Student: The target is a DUF4440 domain-containing protein from Mesorhizobium. Its site combines a helix, strands and loops.

Target sequence: MLSGGTQETWVMSVTSDKPEHVATAFANAWNRHDMDEFASLFASDANFVNVVGVWWKNRSEIEAAHRATHDTMFRDSRLEGDISSVVELAPGLASVHYTWTLTGAFAPDGSPAGVRKGILLLIVQEGQSGWRIKVAQNTDIVPGAIAPAGSKG

Starting minibinder sequence: MSKAERHKLFIKIADEYLEKLRELLKKLDKAIEEKNPSEEVKYRVKFIAYRIWQRLMFIKYNEDLTREEIREIIEEVEEDFAILKEILEEIRAM

Folding the sequences together gives this model.
């Protein structure tokens, strides 16, 4: 059994020498719909709040949620984008803003959901095996919205 | 009852709510087509529908949820269903 080769390949495919490459790895894992790969990007105690305000409190919850969505609404989706900002917050700690476009998603009734755009914030932390996501917050850019839905005033 | 057996019951509950969501969305889609409400109203429907769907799918994919956690999730789902039903009546009254 040669565990060293598998671990080296995993580290090279998931981690990087730069924090912004975590956003690239996020998109790559999303587009492969490989939720083992996707989950590995997160620290075990990572937090993720999605575009509709659902809050996942650890890697296991993040994984379960994305297995669900990538079996259903996102199974044929494609995530593309640009790294819009990288800020070093402290040694080994950075924020990354990734401005994305999502195509190919499905609505709950199975119909095409259309093109979506948004901004993903990742707080990433450098460990022994490279950078991992500690906090994620995703924001949907809603065309035509003037104010939040709950505050029409 | 084992964790796996309990999870199968939770999946069945989630599937019942998913069917209710499909039925309600069909009514909402028809009302939206007939009345053409504002983009903000259409967004509210989409937002709440996705939230219900994601919460129910989370139940189906997470076998570690406790009975209390399921109860809390279902309470949130039921609140969102009530909101969608109110929006439906609002659209129909336009």
């Amino acid at each position: 059994m040669l565990s060293g080769g598998t671990q080296e390949t995993w580290v090279m495919s998931v981690t990087s020498d730069k924090p912004e490459h975590v956003a690239t790895a996020f998109a790559n894992a999303w587009n492969r719909h490989d939720m083992d790969e996707f989950a590995s990007l997160f620290a075990s105690d990572a937090n993720f709040v999605n575009v509709v305000g659902v809050w996942w409190k650890n890697r296991s919850e993040i994984e379960a949620a994305h297995r669900a969505t990538h079996d259903t609404m996102f199974r044929d989706s494609r995530l593309e984008g640009d790294i819009s900002s990288v800020v070093e917050l402290a040694p080994g700690l950075a924020s990354v803003h990734y401005t994305w476009t999502l195509t190919g998603a499905f609505a709950p009734d199975g119909s095409p959901a259309g093109v979506r755009k948004g901004i993903l914030l990742l707080i990433v932390q450098e460990g022994q095996s490279g950078w991992r996501i500690k906090v994620a917050q995703n924001t949907d850019i809603v065309p035509g919205a003037i104010a939040p839905a709950g505050s029409k005033g | 009852m084992s964790k796996a057996e309990r999870h199968k019951l939770f999946i069945k509950i989630a599937d019942e709510y998913l069917e209710k969501l499909r039925e309600l969305l069909k009514k909402l889609d028809k009302a939206i087509e007939e009345k053409n409400p504002s983009e903000e109203v259409k967004y509210r429907v989409k937002f709440i529908a996705y939230r219900i769907w994601q919460r129910l799918m989370f139940i189906k994919y997470n076998e570690d949820l406790t009975r209390e956690e399921i109860r809390e999730i279902i309470e949130e789902v039921e609140e969102d269903f009530a909101i969608l039903k109110e929006i439906l009546e609002e659209i129909r009254a336009m």

How do they meet?

Tutor: Mainly through the binder's second helix, with the first helix at the edge of the site. All the structures and binding effects here come from computation rather than measurement. Each design is compared with the working design, meaning the best so far.

Student: Binder R51, in the second helix, rests against target V52. How does R51A fare against the starting design?

Tutor: It is predicted to fare worse, so R51 stays. Alanine still touches V52, but probably covers it less fully.

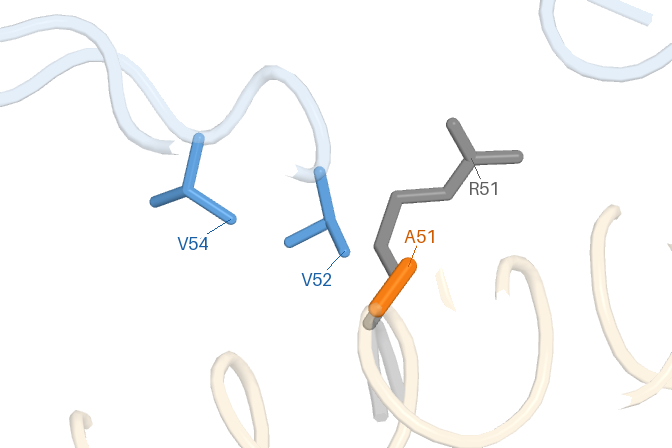
R51A near target V52 and V54, with the old side chain gray, the new one orange and target residues blue. Only one of the repeated predictions is pictured each time, with dashes for its possible hydrogen bonds; only those that persist from model to model count as bonds in the text.

Student: Binder L21, in the first helix, grazes target P108, and binder F47, in the second, lies against target V52. Rate L21V with F47L as positive, negative or null for affinity.

Tutor: Negative, by prediction, so neither is kept. V21 has no stable target contact, while L47 still meets V52. Smaller side chains may pack less well, but neither substitution can be blamed alone.

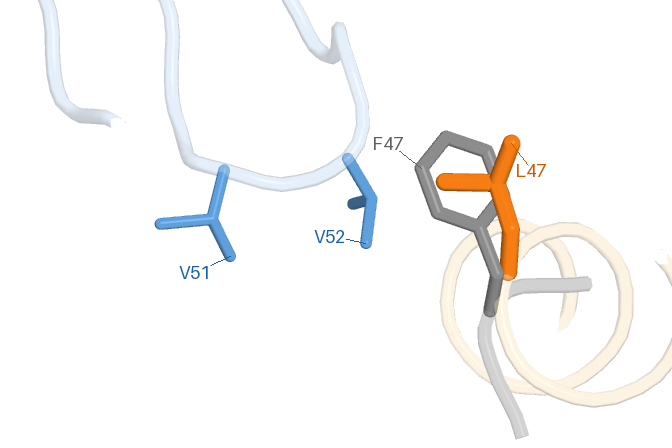
F47L beside target V51 and V52.

Student: In the second helix, R44 brushes target A149 and R51 contacts target V52. Does R44V with R51V strengthen or weaken the complex?

Tutor: It is expected to weaken it greatly, so both arginines stay. No reliable binding arrangement emerges, which leaves no contacts to explain the loss.

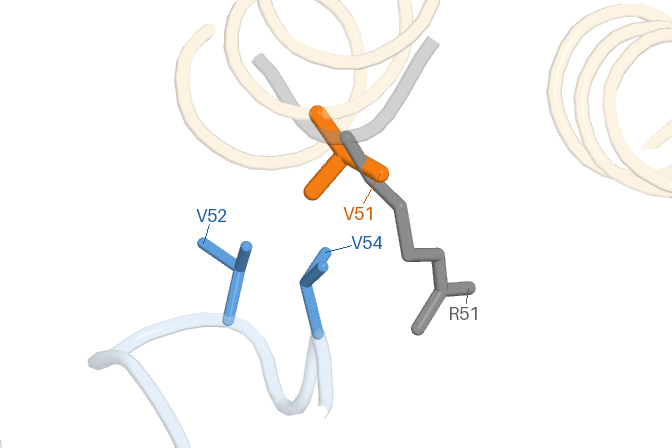
R51V beside target V52 and V54.

Student: Binder Y50, in the second helix, sits against target M73, A107 and P108. Does Y50E make the binder less effective?

Tutor: No, it is predicted to be far more effective, and this becomes the working design. E50 lies against target V52 and M73 and forms a salt bridge with target R116. Binder Y43 gains a hydrogen bond to target D140, while binder W53 loses target A107. Pairing with the positive R116 probably drives the gain.

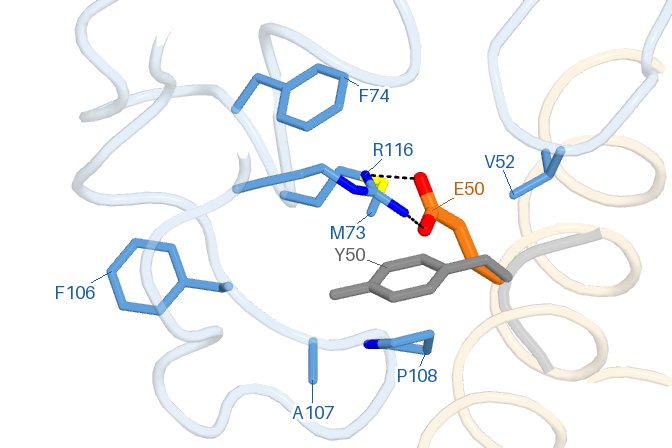
Y50E among target V52, M73, P108 and R116.

Student: Binder F47 touches target V52. Is it true, as my colleague thinks, that F47R binds more poorly than the working design?

Tutor: No, predicted binding is comparable, and F47 stays. Arginine keeps the V52 contact, perhaps through its hydrocarbon stem, and binder Q54 picks up target M73.

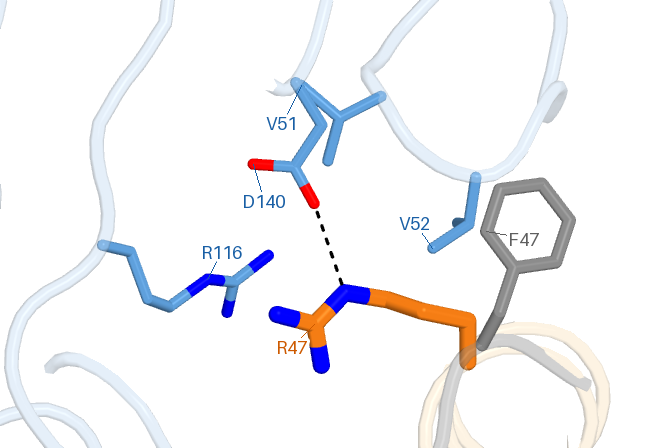
F47R near target V52, R116 and D140.

Student: Binder E50 pairs with target R116 and touches V52 and M73. Binder R51 now hydrogen-bonds to the target's V52 backbone and lies against V52 and V54. How does E50D with R51V fare?

Tutor: Far worse in the prediction, so neither is kept. D50 holds the salt bridge but loses the packing, and binder V51 keeps only its packing against V52. Elsewhere, binder W53 trades target T72 for A107, binder Q54 trades target T69 for M73, and binder F58 loses target A64. Both new side chains may be too short, though their effects cannot be separated here.

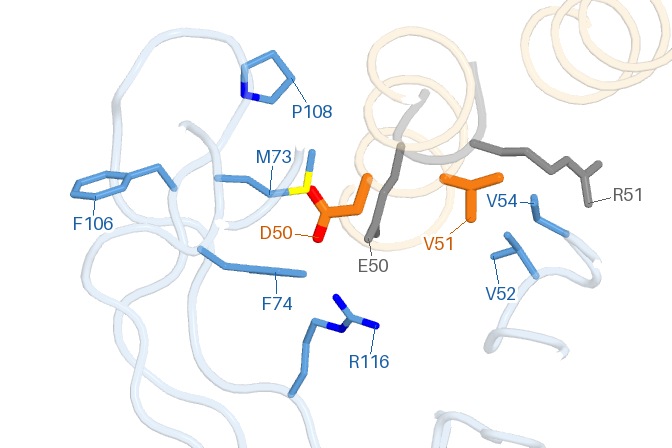
E50D and R51V among target V52, V54, M73 and R116.

Student: Binder R51 has that backbone bond and lies across target V52 and V54. Rate R51L as positive, negative or null for affinity.

Tutor: Strongly negative, by prediction, so R51 stays. Leucine touches V52 but loses the bond and V54. Binder Y43 also loses its bond to target D140, and binder R55 its contact with V54. Hydrophobic bulk apparently cannot replace arginine's reach and hydrogen bonding.

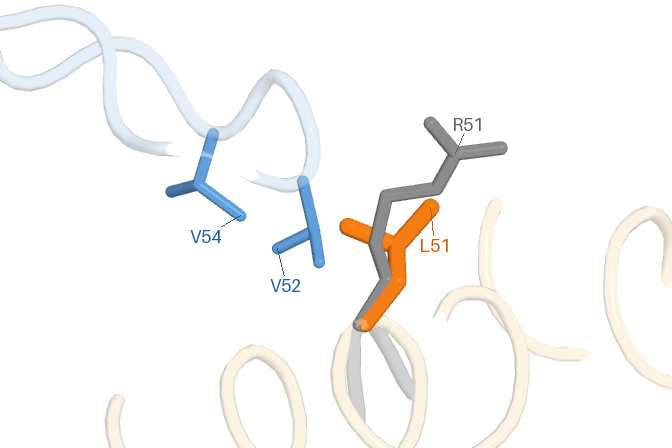
R51L beside target V52 and V54.

Student: In the second helix, W53 contacts target T72, M73 and P108, and F58 contacts target W56, E61, A64 and A65. Does W53F with F58Y strengthen or weaken the complex?

Tutor: It strengthens the modelled complex, and both enter the working design. F53 keeps the tryptophan's partners, Y58 keeps all but W56, and binder Q54 gains target M73. The helix may settle more snugly, but the contacts give no clear reason, and neither substitution earns the credit alone.

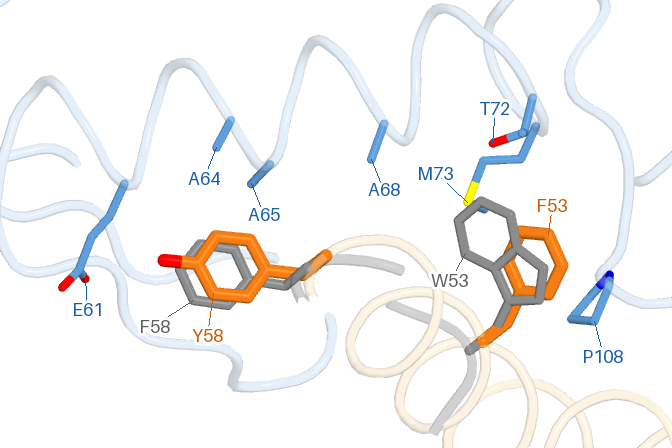
W53F and F58Y among target E61, A64, A65, T72, M73 and P108.

Student: Binder N62, in the loop after the second helix, touches target A64. Does N62K make the binder less effective?

Tutor: No, it is predicted to be more effective, and K62 is carried forward. Lysine keeps A64, lies along target S60 and E61, and hydrogen-bonds to S60. Its length probably brings these within reach, and its positive charge may suit the acidic E61.

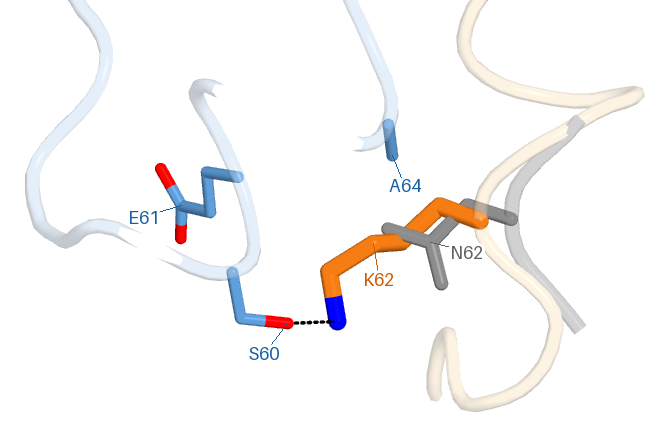
N62K beside target S60, E61 and A64.

Student: Binder F47 still rests on target V52. My colleague expects F47R to bind more poorly in this working design. Is that so?

Tutor: No, computed binding is again comparable, so F47 remains. R47 keeps V52 and forms a salt bridge with target D140, but sits near the positive target R116. Attraction and repulsion may cancel.

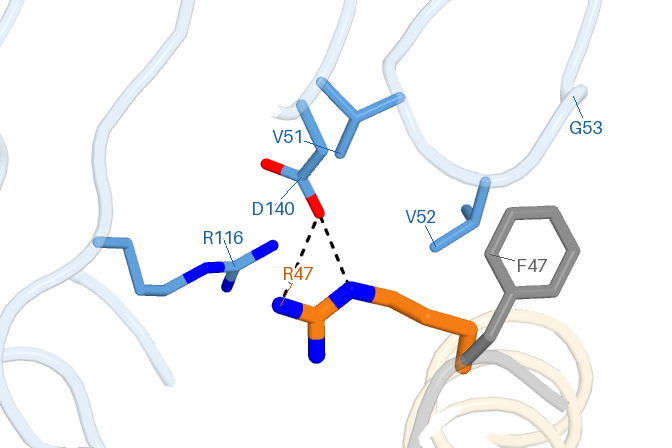
F47R among target V52, G53, R116 and D140.

Student: Binder L21 only skims target P108. How does L21F fare against the working design?

Tutor: About equally in the prediction, so L21 stays. F21 sits against P108, and binder L25 settles against target P108 and D109. Extra contact at this edge seems to add little.

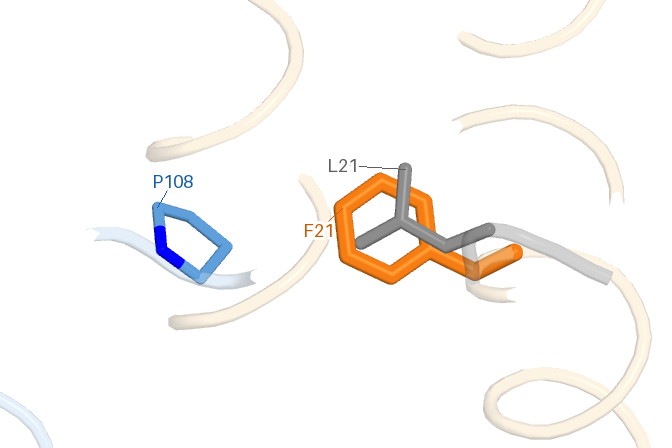
L21F beside target P108.

Student: Binder F47 leans on target V52. Rate F47V as positive, negative or null for affinity.

Tutor: Most likely null, as modelled, and it is not kept. Valine still reaches V52, and binder E50 gains target P108. An aromatic ring appears unnecessary here.

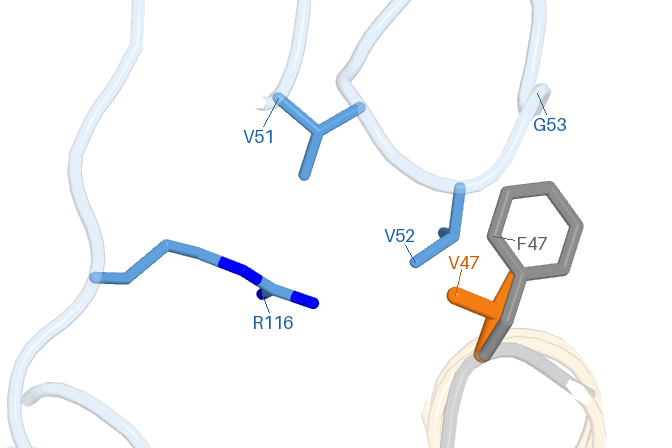
F47V near target V51, V52, G53 and R116.

Student: Binder E39, early in the second helix, has a glancing contact with target G144. Does E39D strengthen or weaken the complex?

Tutor: It is expected to do neither, so E39 stays. The shorter aspartate has no lasting target contact, suggesting that the original one matters little.

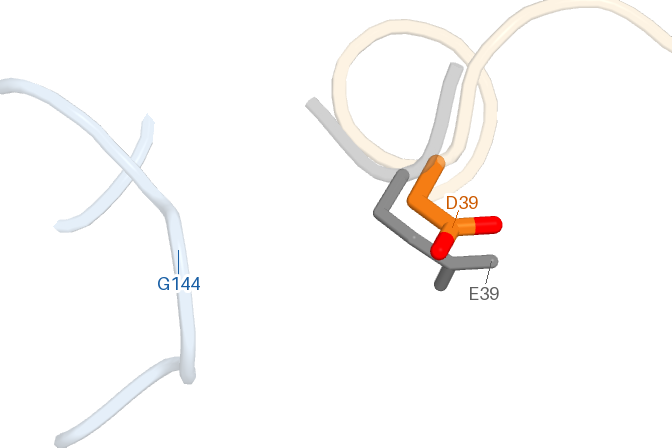
E39D near target G144.

Student: Binder R51 bonds to the target's V52 backbone and touches V52 and V54. Does R51Q make the binder less effective?

Tutor: Yes, less effective by prediction, so R51 remains. Glutamine preserves both the bond and the packing at V52, but misses V54. The hydrogen bond alone seems insufficient, so arginine's length or charge probably matters too.

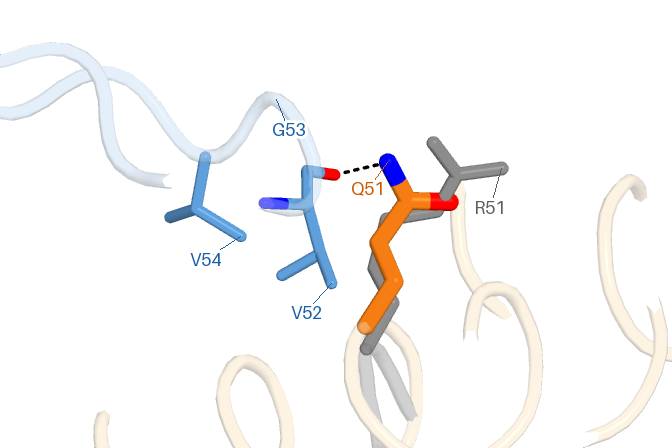
R51Q beside target V52, G53 and V54.

Student: Binder L25, in the first helix, lightly touches target P108. Is my colleague correct that L25Q binds more poorly?

Tutor: No, predicted binding is comparable, and L25 stays. Glutamine only brushes target P108 and D109, so this position is probably too peripheral for polarity to matter much.

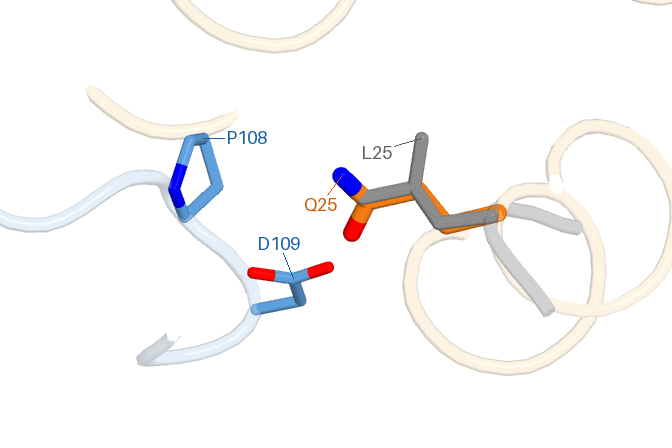
L25Q near target P108 and D109.

Student: Binder K62 hydrogen-bonds to target S60 and lies along S60, E61 and A64. How does K62L fare?

Tutor: It is predicted to fare far worse, so K62 stays. Leucine retains only A64. It is shorter and lacks a charged, hydrogen-bonding tip, which probably makes it a poor match for the polar S60 and E61.

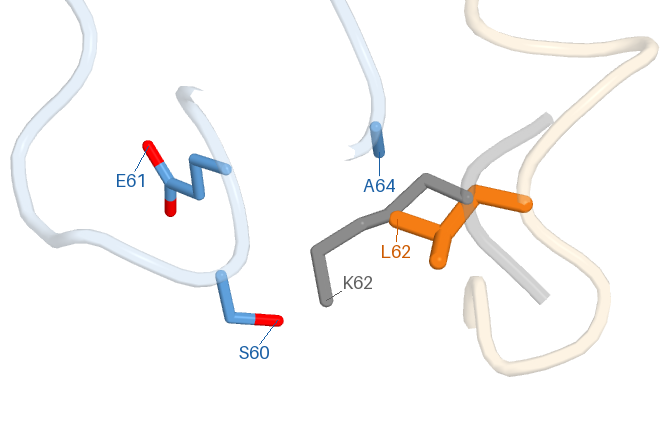
K62L beside target S60, E61 and A64.

Student: Which design ranks best overall?

Tutor: The one carrying Y50E, W53F, F58Y and N62K. It is predicted to bind far better than the start, with a confidently modelled interface.

Its sequence: MSKAERHKLFIKIADEYLEKLRELLKKLDKAIEEKNPSEEVKYRVKFIAERIFQRLMYIKYKEDLTREEIREIIEEVEEDFAILKEILEEIRAM

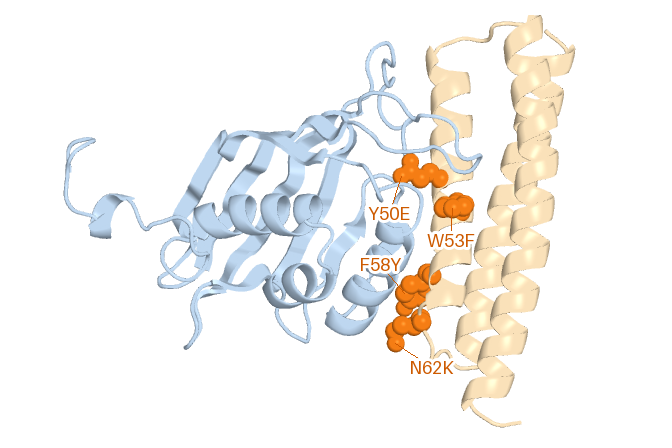
The whole final complex, with the target pale blue, the binder pale orange and side chains that differ from the start as orange spheres.

Student: What does this target want from a binder?

Tutor: The predictions favor long, charged side chains that combine packing with a polar interaction. Binder E50 pairs with target R116 while touching V52 and M73. Binder R51 bonds to the target's V52 backbone and reaches V54, and binder K62 bonds to target S60 alongside E61.

They also favor binder F53 and Y58, judged only as a pair, with the former against target T72, M73 and P108 and the latter on the target's helix. Binder Y43, Q54 and Y61 hydrogen-bond to target D140, N50 and D71, respectively, although no substitution tests them.

Binder position 47 accepts phenylalanine, valine or arginine against target V52, and single substitutions at binder positions 21, 25 and 39 change little. The predictions argue against replacing R51 with shorter, neutral residues, putting leucine at binder position 62, or returning to tyrosine where E50 meets target R116.